Mutating a minibinder against a neuferricin homolog

The starting design is an 80-residue minibinder that lays its strands and loops against the cytochrome b5 heme-binding domain of a neuferricin homolog from Caenorhabditis briggsae. All structures and binding effects here are computed, and none is measured.

Target sequence: KHVFTPEQLHFFDGSRDSKPCYLAILGRVYDVDGKKEYYGPGKSYHHFAGRDATRAFTTGDFTENGLVASTHGLSHDELLSIRDWVSFYDKEYPLVGVVA

Starting binder sequence: MTIKEMAEKLKNEEVPIGNARLETEDGLIRAMRPPSAEDDKFKVMIQFSRNGTVKSLALPVEEVSEEVIEKALEEFKAEQ

Backbone model:
Amino acid sequence: KHVFTPEQLHFFDGSRDSKPCYLAILGRVYDVDGKKEYYGPGKSYHHFAGRDATRAFTTGDFTENGLVASTHGLSHDELLSIRDWVSFYDKEYPLVGVVA
Amino acid sequence: MTIKEMAEKLKNEEVPIGNARLETEDGLIRAMRPPSAEDDKFKVMIQFSRNGTVKSLALPVEEVSEEVIEKALEEFKAEQ
């Protein structure tokens, strides 16, 4: 599997025709390019593209402060919620790498 | 919102995290309709939370109904 820095991952936000669209959850990078009509620029799920926005999967905070990887201060059930989102993406999308 | 309204919202539109949320006596229900990798298909993720436990249900959008959500909530309640 490929290893991405957060900066490298940003280039896979669906805005570049030469790059696939990726997102990450708990550092696991998924290929969502087959659904760019939802994850691409201006689309309803674009705020997840090209980043590890783990926290937002349980909080629903799609501001820049909320679209972050940190799980600091989240409750046990919020962490389980995120784990179940990882399970969903594991089933639905190809895993292509991890974030370092 | 009611469970019926949640089911109708999930069937009729994209629902990002935070846009379908219902507090009940038996716990918090959160729902989202993310696109799946399969063409022309959506799956719905419905999460039930109470007292430090979470149960998640992922099902095809065409299987979503008030009755399905109510049954899943009752099963979650019984597991408490």

Binder Ile17, Met32, Pro34 and Met45 cover an aromatic patch formed by target Phe57, Trp85 and Phe88, while binder Pro35 nestles among target Lys35, Tyr38, Tyr39 and Tyr45. Binder Gln47 and Ser56 hydrogen-bond to target Ser81 and Asp84, respectively, and binder Lys43 forms a salt bridge with target Glu92. This design is the first running best, and every mutation is in the binder.

1. E14D with A37G is predicted to be harmful. Binder Glu14, in a loop, lies against target Tyr38 and Tyr45 and hydrogen-bonds to target Ser44, while binder Ala37 only grazes the surface. The variant cannot be placed reliably. Aspartate may be too short to keep those contacts, or glycine may loosen its loop.

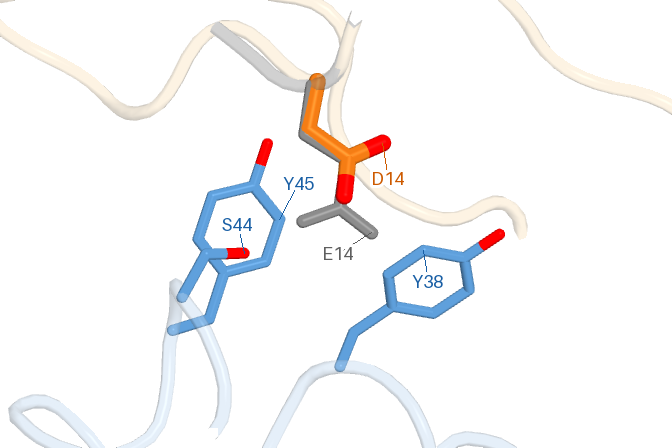
E14D is shown near target Tyr38, Ser44 and Tyr45, with the old side chain gray, the new one orange and target residues blue. Dashes in these pictures mark polar contacts in a single prediction; some don't hold up in repeat predictions, and the text doesn't count them.

2. A37I with T53Q is predicted to be helpful and becomes the running best. Binder Ile37 reaches from its loop to target Gly34 and Tyr93, and binder Gln53, on strand 4, gains a backbone hydrogen bond to target Asp77. Binder Ala58 also meets target Phe88, while binder Glu14 leaves target Tyr38. Isoleucine plausibly buries more surface than alanine, but either mutation could supply the gain.

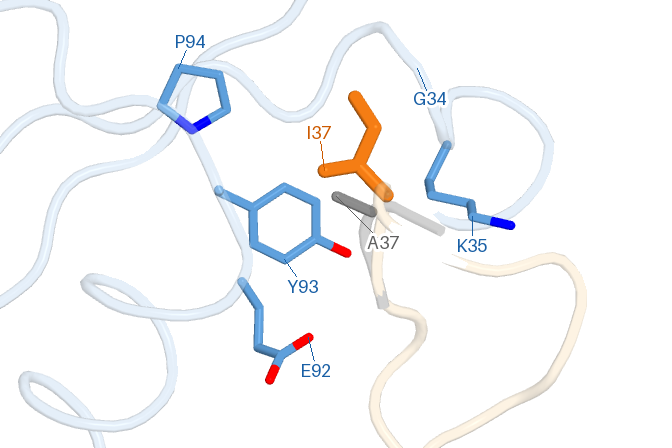
A37I is shown with target Gly34, Lys35, Glu92 and Tyr93.

3. S36Q scores far below the running best. Binder Ser36, in a loop, hydrogen-bonds to target Glu92 and, through its backbone, to target Lys35. With glutamine, no dependable binding arrangement emerges. Both side chains are polar, so the extra length probably spoils a close fit.

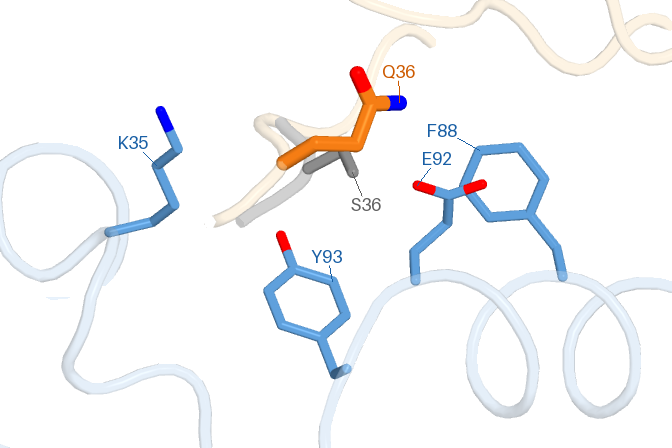
S36Q is shown with target Lys35, Phe88, Glu92 and Tyr93.

4. I37Y is predicted to bind more weakly. Binder Ile37 rests on target Gly34 and Tyr93, whereas tyrosine finds no lasting partner, and binder Pro34 loses contact with target Trp85. The ring apparently cannot settle where the compact, branched side chain does.

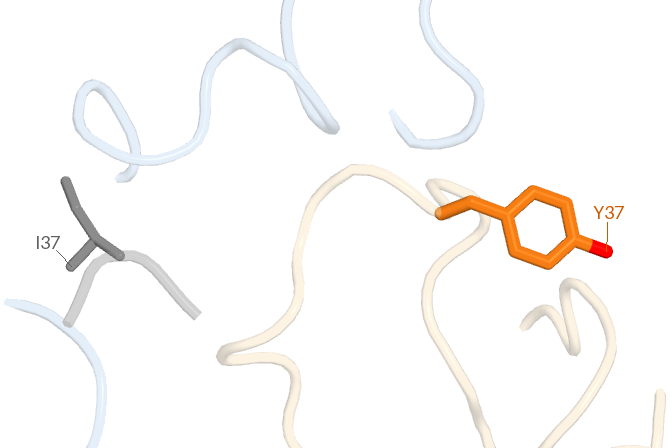
I37Y is shown with the old binder laid onto the new pose and no target residue close enough to draw.

5. Q47N with S49N is predicted to be strongly deleterious. On strand 3, binder Gln47 hydrogen-bonds to the side chain and backbone of target Ser81 and touches target Trp85, while binder Ser49 lies against target Asp77. The variant's placement is uncertain. Asparagine keeps glutamine's amide but may fall short of target Ser81, although S49N could also be responsible.

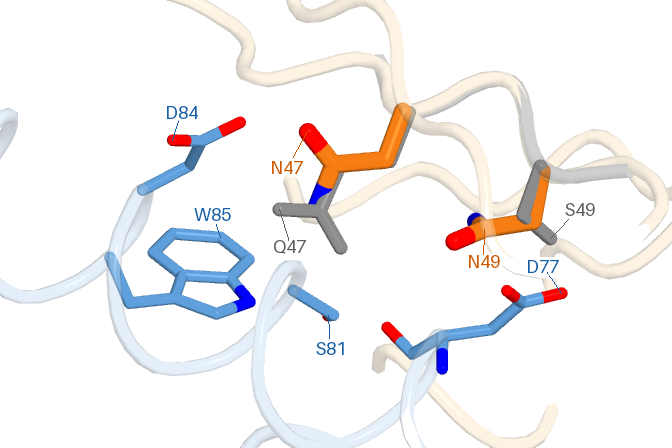
Q47N and S49N are laid onto the earlier design's pose beside target Asp77, Ser81, Asp84 and Trp85.

6. S36F with I37N is predicted to destabilize the complex greatly. Phenylalanine removes the hydroxyl that bonds to target Glu92, and asparagine puts a polar group where isoleucine meets target Gly34 and Tyr93. The new contacts cannot be trusted, but the result agrees with S36Q in suggesting little room at binder position 36.

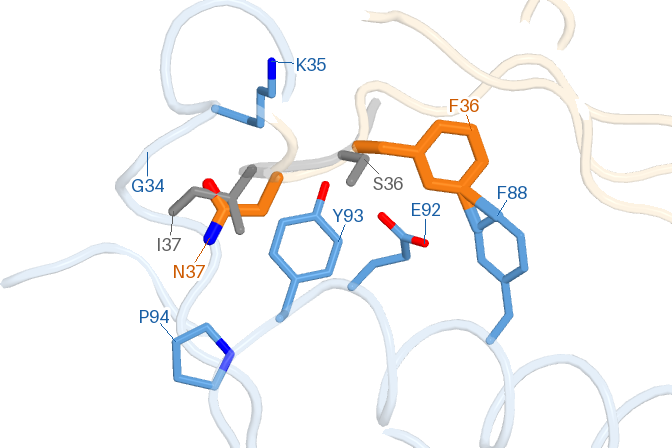
S36F and I37N are shown with target Gly34, Lys35, Glu92 and Tyr93.

7. M32I with P35F is predicted to be very harmful. On strand 2, binder Met32 touches target Tyr45 and Trp85, and binder Pro35 sits in the target's tyrosine cluster with a backbone hydrogen bond to target Tyr93. The variant finds no convincing position. Phenylalanine may overfill the proline's niche, and isoleucine lacks methionine's flexible reach.

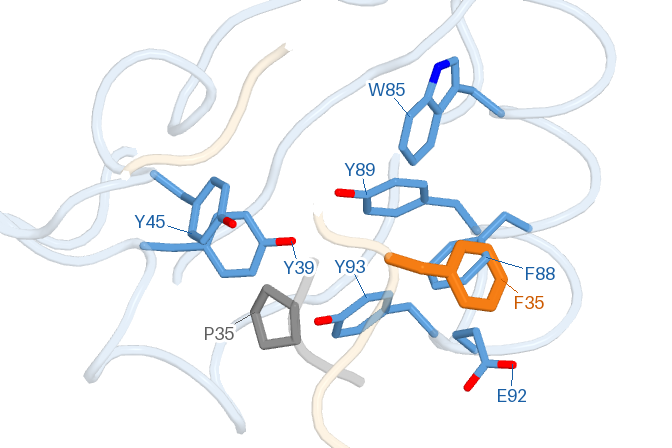
P35F is laid onto the earlier design's pose among target Tyr39, Tyr45, Trp85, Phe88 and Tyr93.

8. N19Y with Q53D scores above the running best, and both mutations are carried forward. On strand 1, binder Asn19 has no consistent partner, but tyrosine lies along target Thr59, Gly60 and Phe62 and hydrogen-bonds to that threonine's backbone. Binder Asp53 and Gly52 lose their backbone bonds to target Asp77, which now forms a salt bridge with binder Arg30. The added aromatic surface is a plausible source of the gain, though it is not tested alone.

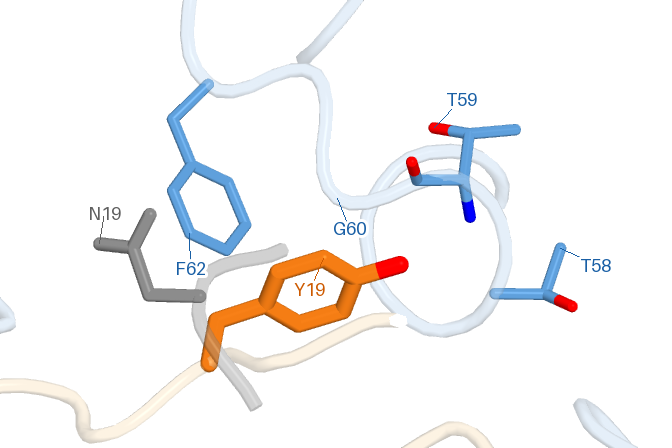
N19Y is shown with target Thr58, Thr59, Gly60 and Phe62.

9. P34V is predicted to bind much more tightly and becomes the running best. On strand 2, valine touches target Trp85 and Phe88 just as proline does, so the contacts do not explain the gain. Valine may suit the strand's geometry better or fit the rings more snugly.

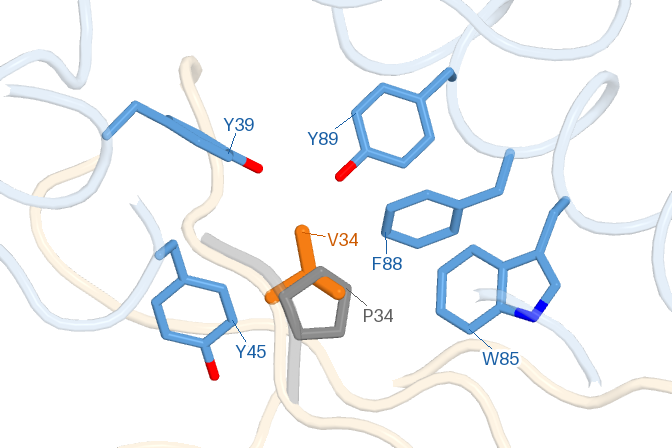
P34V is shown with target Tyr39, Tyr45, Trp85, Phe88 and Tyr89.

10. M32K with A58L scores far below the running best. Binder Met32 now lies among target Phe48, Phe57 and Trp85, and binder Ala58, on strand 4, touches target Phe88. The variant has no reliable placement. Burying a charge among aromatic rings is probably costly, and leucine may add crowding.

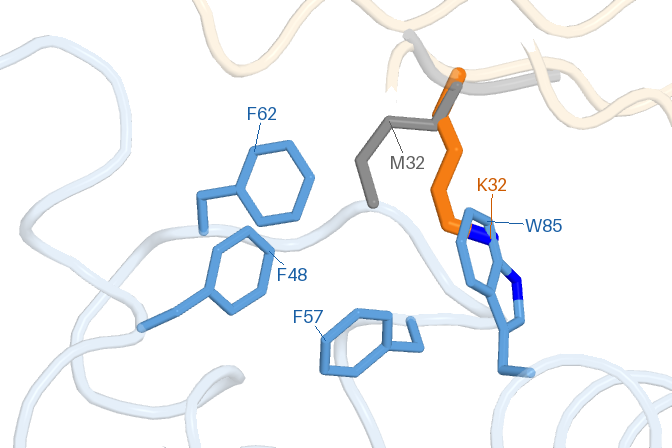
M32K is laid onto the earlier design's pose among target Phe48, Phe57, Phe62 and Trp85.

11. I17E with V34F is predicted to be deleterious. Binder Ile17, in a loop, rests against target His47 and Phe62, and glutamate keeps neither contact. Binder Phe34 retains valine's partners and adds target Tyr45, Phe48, Phe57 and Tyr89, but binder Met32 loses target Phe48. The ring may compete with the methionine, or the loss of isoleucine may outweigh the added packing.

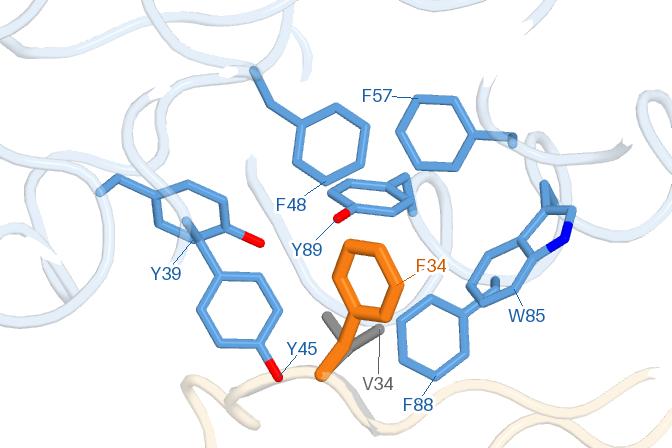
V34F is shown with target Tyr45, Phe48, Phe57, Trp85, Phe88 and Tyr89.

12. A58V is predicted to be neutral and is not kept. Valine touches target Phe88 as alanine does, gaining no new partner. Target Asp77 loses its salt bridge with binder Arg30 and its hydrogen bond with binder Ser49, which suggests that these links contribute little.

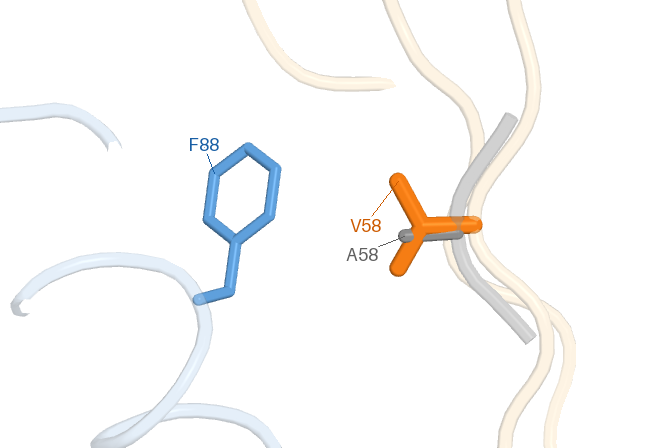
A58V is shown beside target Phe88.

13. I17G with V34F is predicted to bind more weakly. Without a side chain, binder Gly17 only brushes target His47, Phe62 and nearby residues. Binder Phe34 this time rests on target Trp85 alone, so its broad packing in variant 11 is not reproduced. Both variants remove the isoleucine, leaving phenylalanine's own effect unknown.

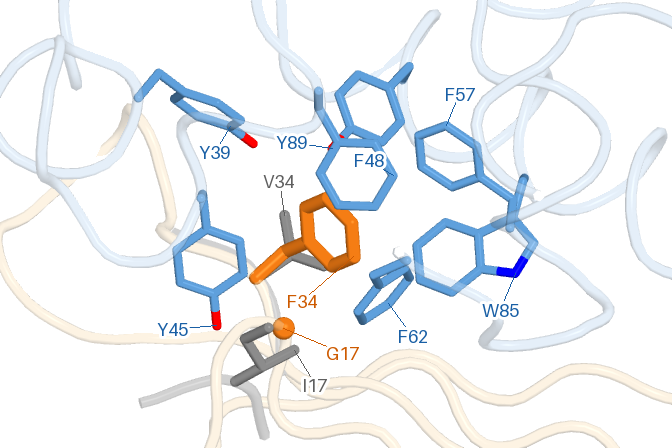
I17G and V34F are shown with target Tyr45, Phe48, Phe57, Phe62 and Trp85.

14. V34Y with I37S is predicted to destabilize the complex severely. Binder Tyr34 keeps target Trp85 but trades target Phe88 for Glu92, and binder Lys43 also leaves that phenylalanine. Binder Ser37 keeps the contact with target Tyr93 and adds hydrogen bonds to target Glu92. These bonds, which must compete with water, may not repay the disturbed aromatic packing.

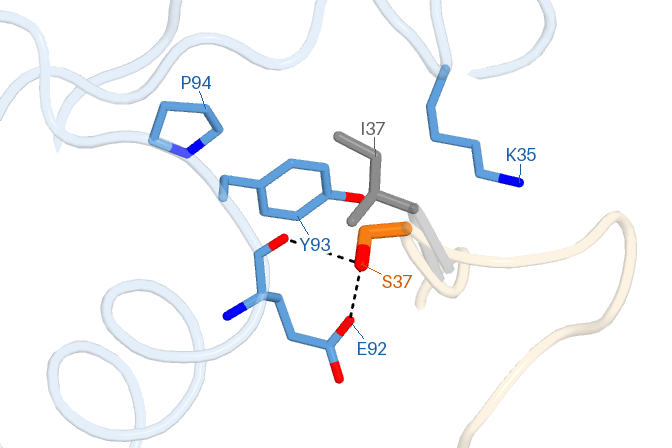
I37S is shown with target Lys35, Glu92, Tyr93 and Pro94.

15. D53I is predicted to be harmless but brings no gain, so the running best stands. Binder Asp53 merely skims target Leu80. With isoleucine, the backbone at binder positions 52 and 53 bonds to target Asp77, replacing the links from binder Arg30 and Ser49. This area appears to accept either arrangement.

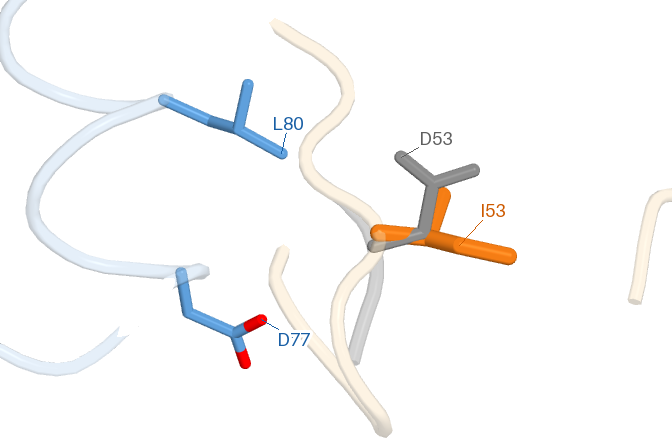
D53I is shown with target Asp77 and Leu80.

16. I37F with V54R scores below the running best. Binder Phe37 adds target Glu92 and Pro94 to the contact with target Tyr93. On strand 4, binder Val54 lies against target Asp77 and Leu80, and arginine there forms salt bridges with target Asp77 and Asp84. These richer contacts do not explain the decline, though ordering and dehydrating a long charged side chain may be costly.

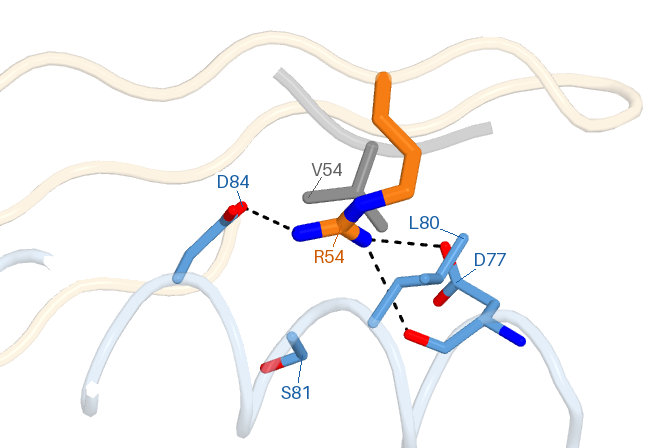
V54R is shown with target Asp77, Leu80, Ser81 and Asp84.

17. F42K with S49R is predicted to bind far more weakly. On strand 3, binder Phe42 leans on target Tyr38, and lysine keeps that contact and adds a hydrogen bond. Binder Arg49 replaces serine's hydrogen bond to target Asp77 with salt bridges to target Asp77 and Glu78, while binder Arg30 loses its own. The contacts offer no clear cause, but losing the ring or crowding positive charges might matter.

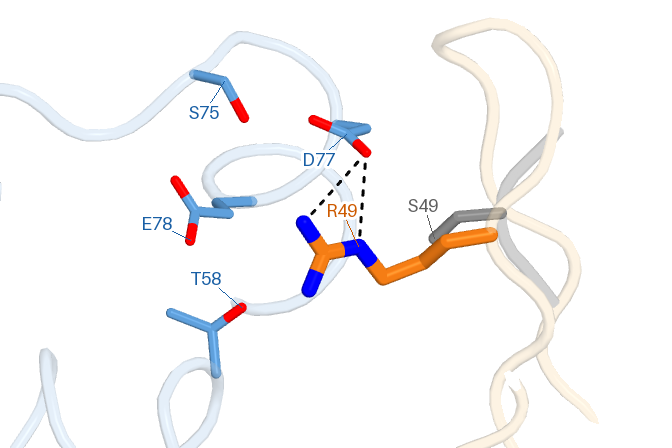
S49R is shown with target Thr58, Ser75, Asp77 and Glu78.

18. R21G scores about level with the running best and is not adopted. Binder Arg21, on strand 1, hardly reaches target Thr58, and glycine makes no persistent contact, so there is probably little to lose. Target Asp77 switches partners as in variant 15.

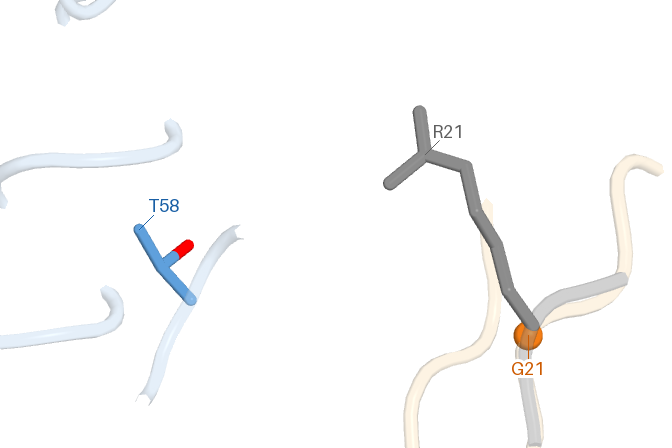
R21G is shown beside target Thr58.

19. M32Y is predicted to be harmful. Tyrosine keeps methionine's contacts with target Phe48 and Trp85 but exchanges target Phe57 for Tyr45, and binder Gln47 gains a hydrogen bond to target Trp85. A flexible, nonpolar chain probably fills this pocket better than a rigid ring with a hydroxyl.

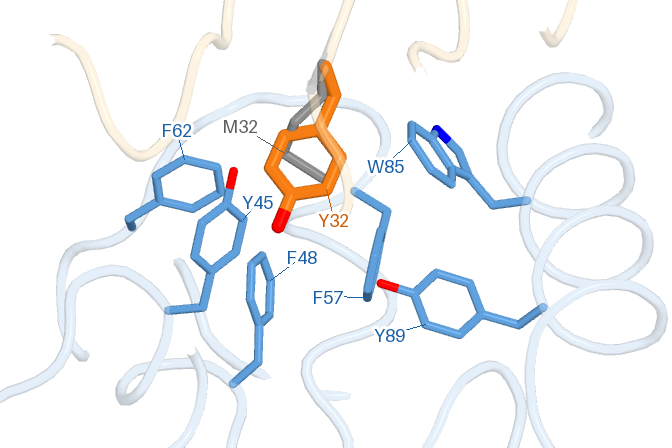
M32Y is shown with target Tyr45, Phe48, Phe57 and Trp85.

The overall best is variant 9, which carries N19Y, P34V, A37I and T53D relative to the start. It scores far above the starting design, and its interface is predicted with confidence.

Final binder sequence: MTIKEMAEKLKNEEVPIGYARLETEDGLIRAMRVPSIEDDKFKVMIQFSRNGDVKSLALPVEEVSEEVIEKALEEFKAEQ

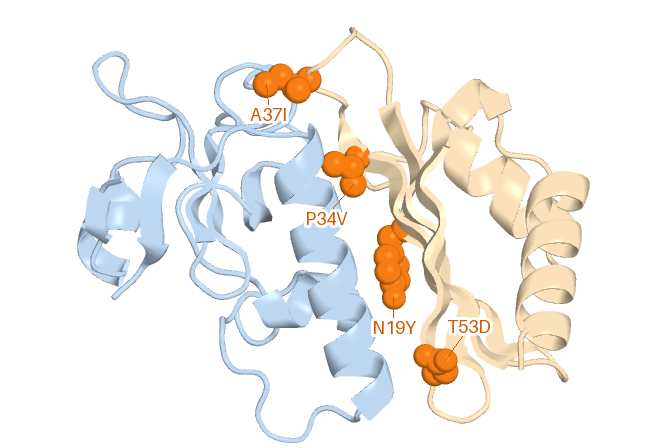
The final complex is shown with the target pale blue, the binder pale orange and the side chains that differ from the start as orange spheres.

The predictions favor nonpolar side chains of moderate size against the target's aromatic patch. The clearest case is binder Val34 on target Trp85 and Phe88, the only gain traced to a single mutation. Nearby, they favor flexible binder Met32 among target Phe48, Phe57 and Trp85, and branched binder Ile37 on target Tyr93. Paired mutations give less direct support to binder Pro35 in the tyrosine cluster, Ile17 and Tyr19 around target Phe62, and binder Phe42 against target Tyr38.

Among polar contacts, the predictions favor a small serine at binder position 36 and probably the full reach of binder Gln47 toward target Ser81. Binder positions 21, 53 and 58 each tolerate the single mutation tried there. The predictions argue against bulk at binder position 36 and tyrosine at 32 or 37. With less certainty, they also disfavor rings at binder positions 34 or 35, charges at 17 or 32, and arginines at 49 or 54, even where these add salt bridges to the target's acidic helix.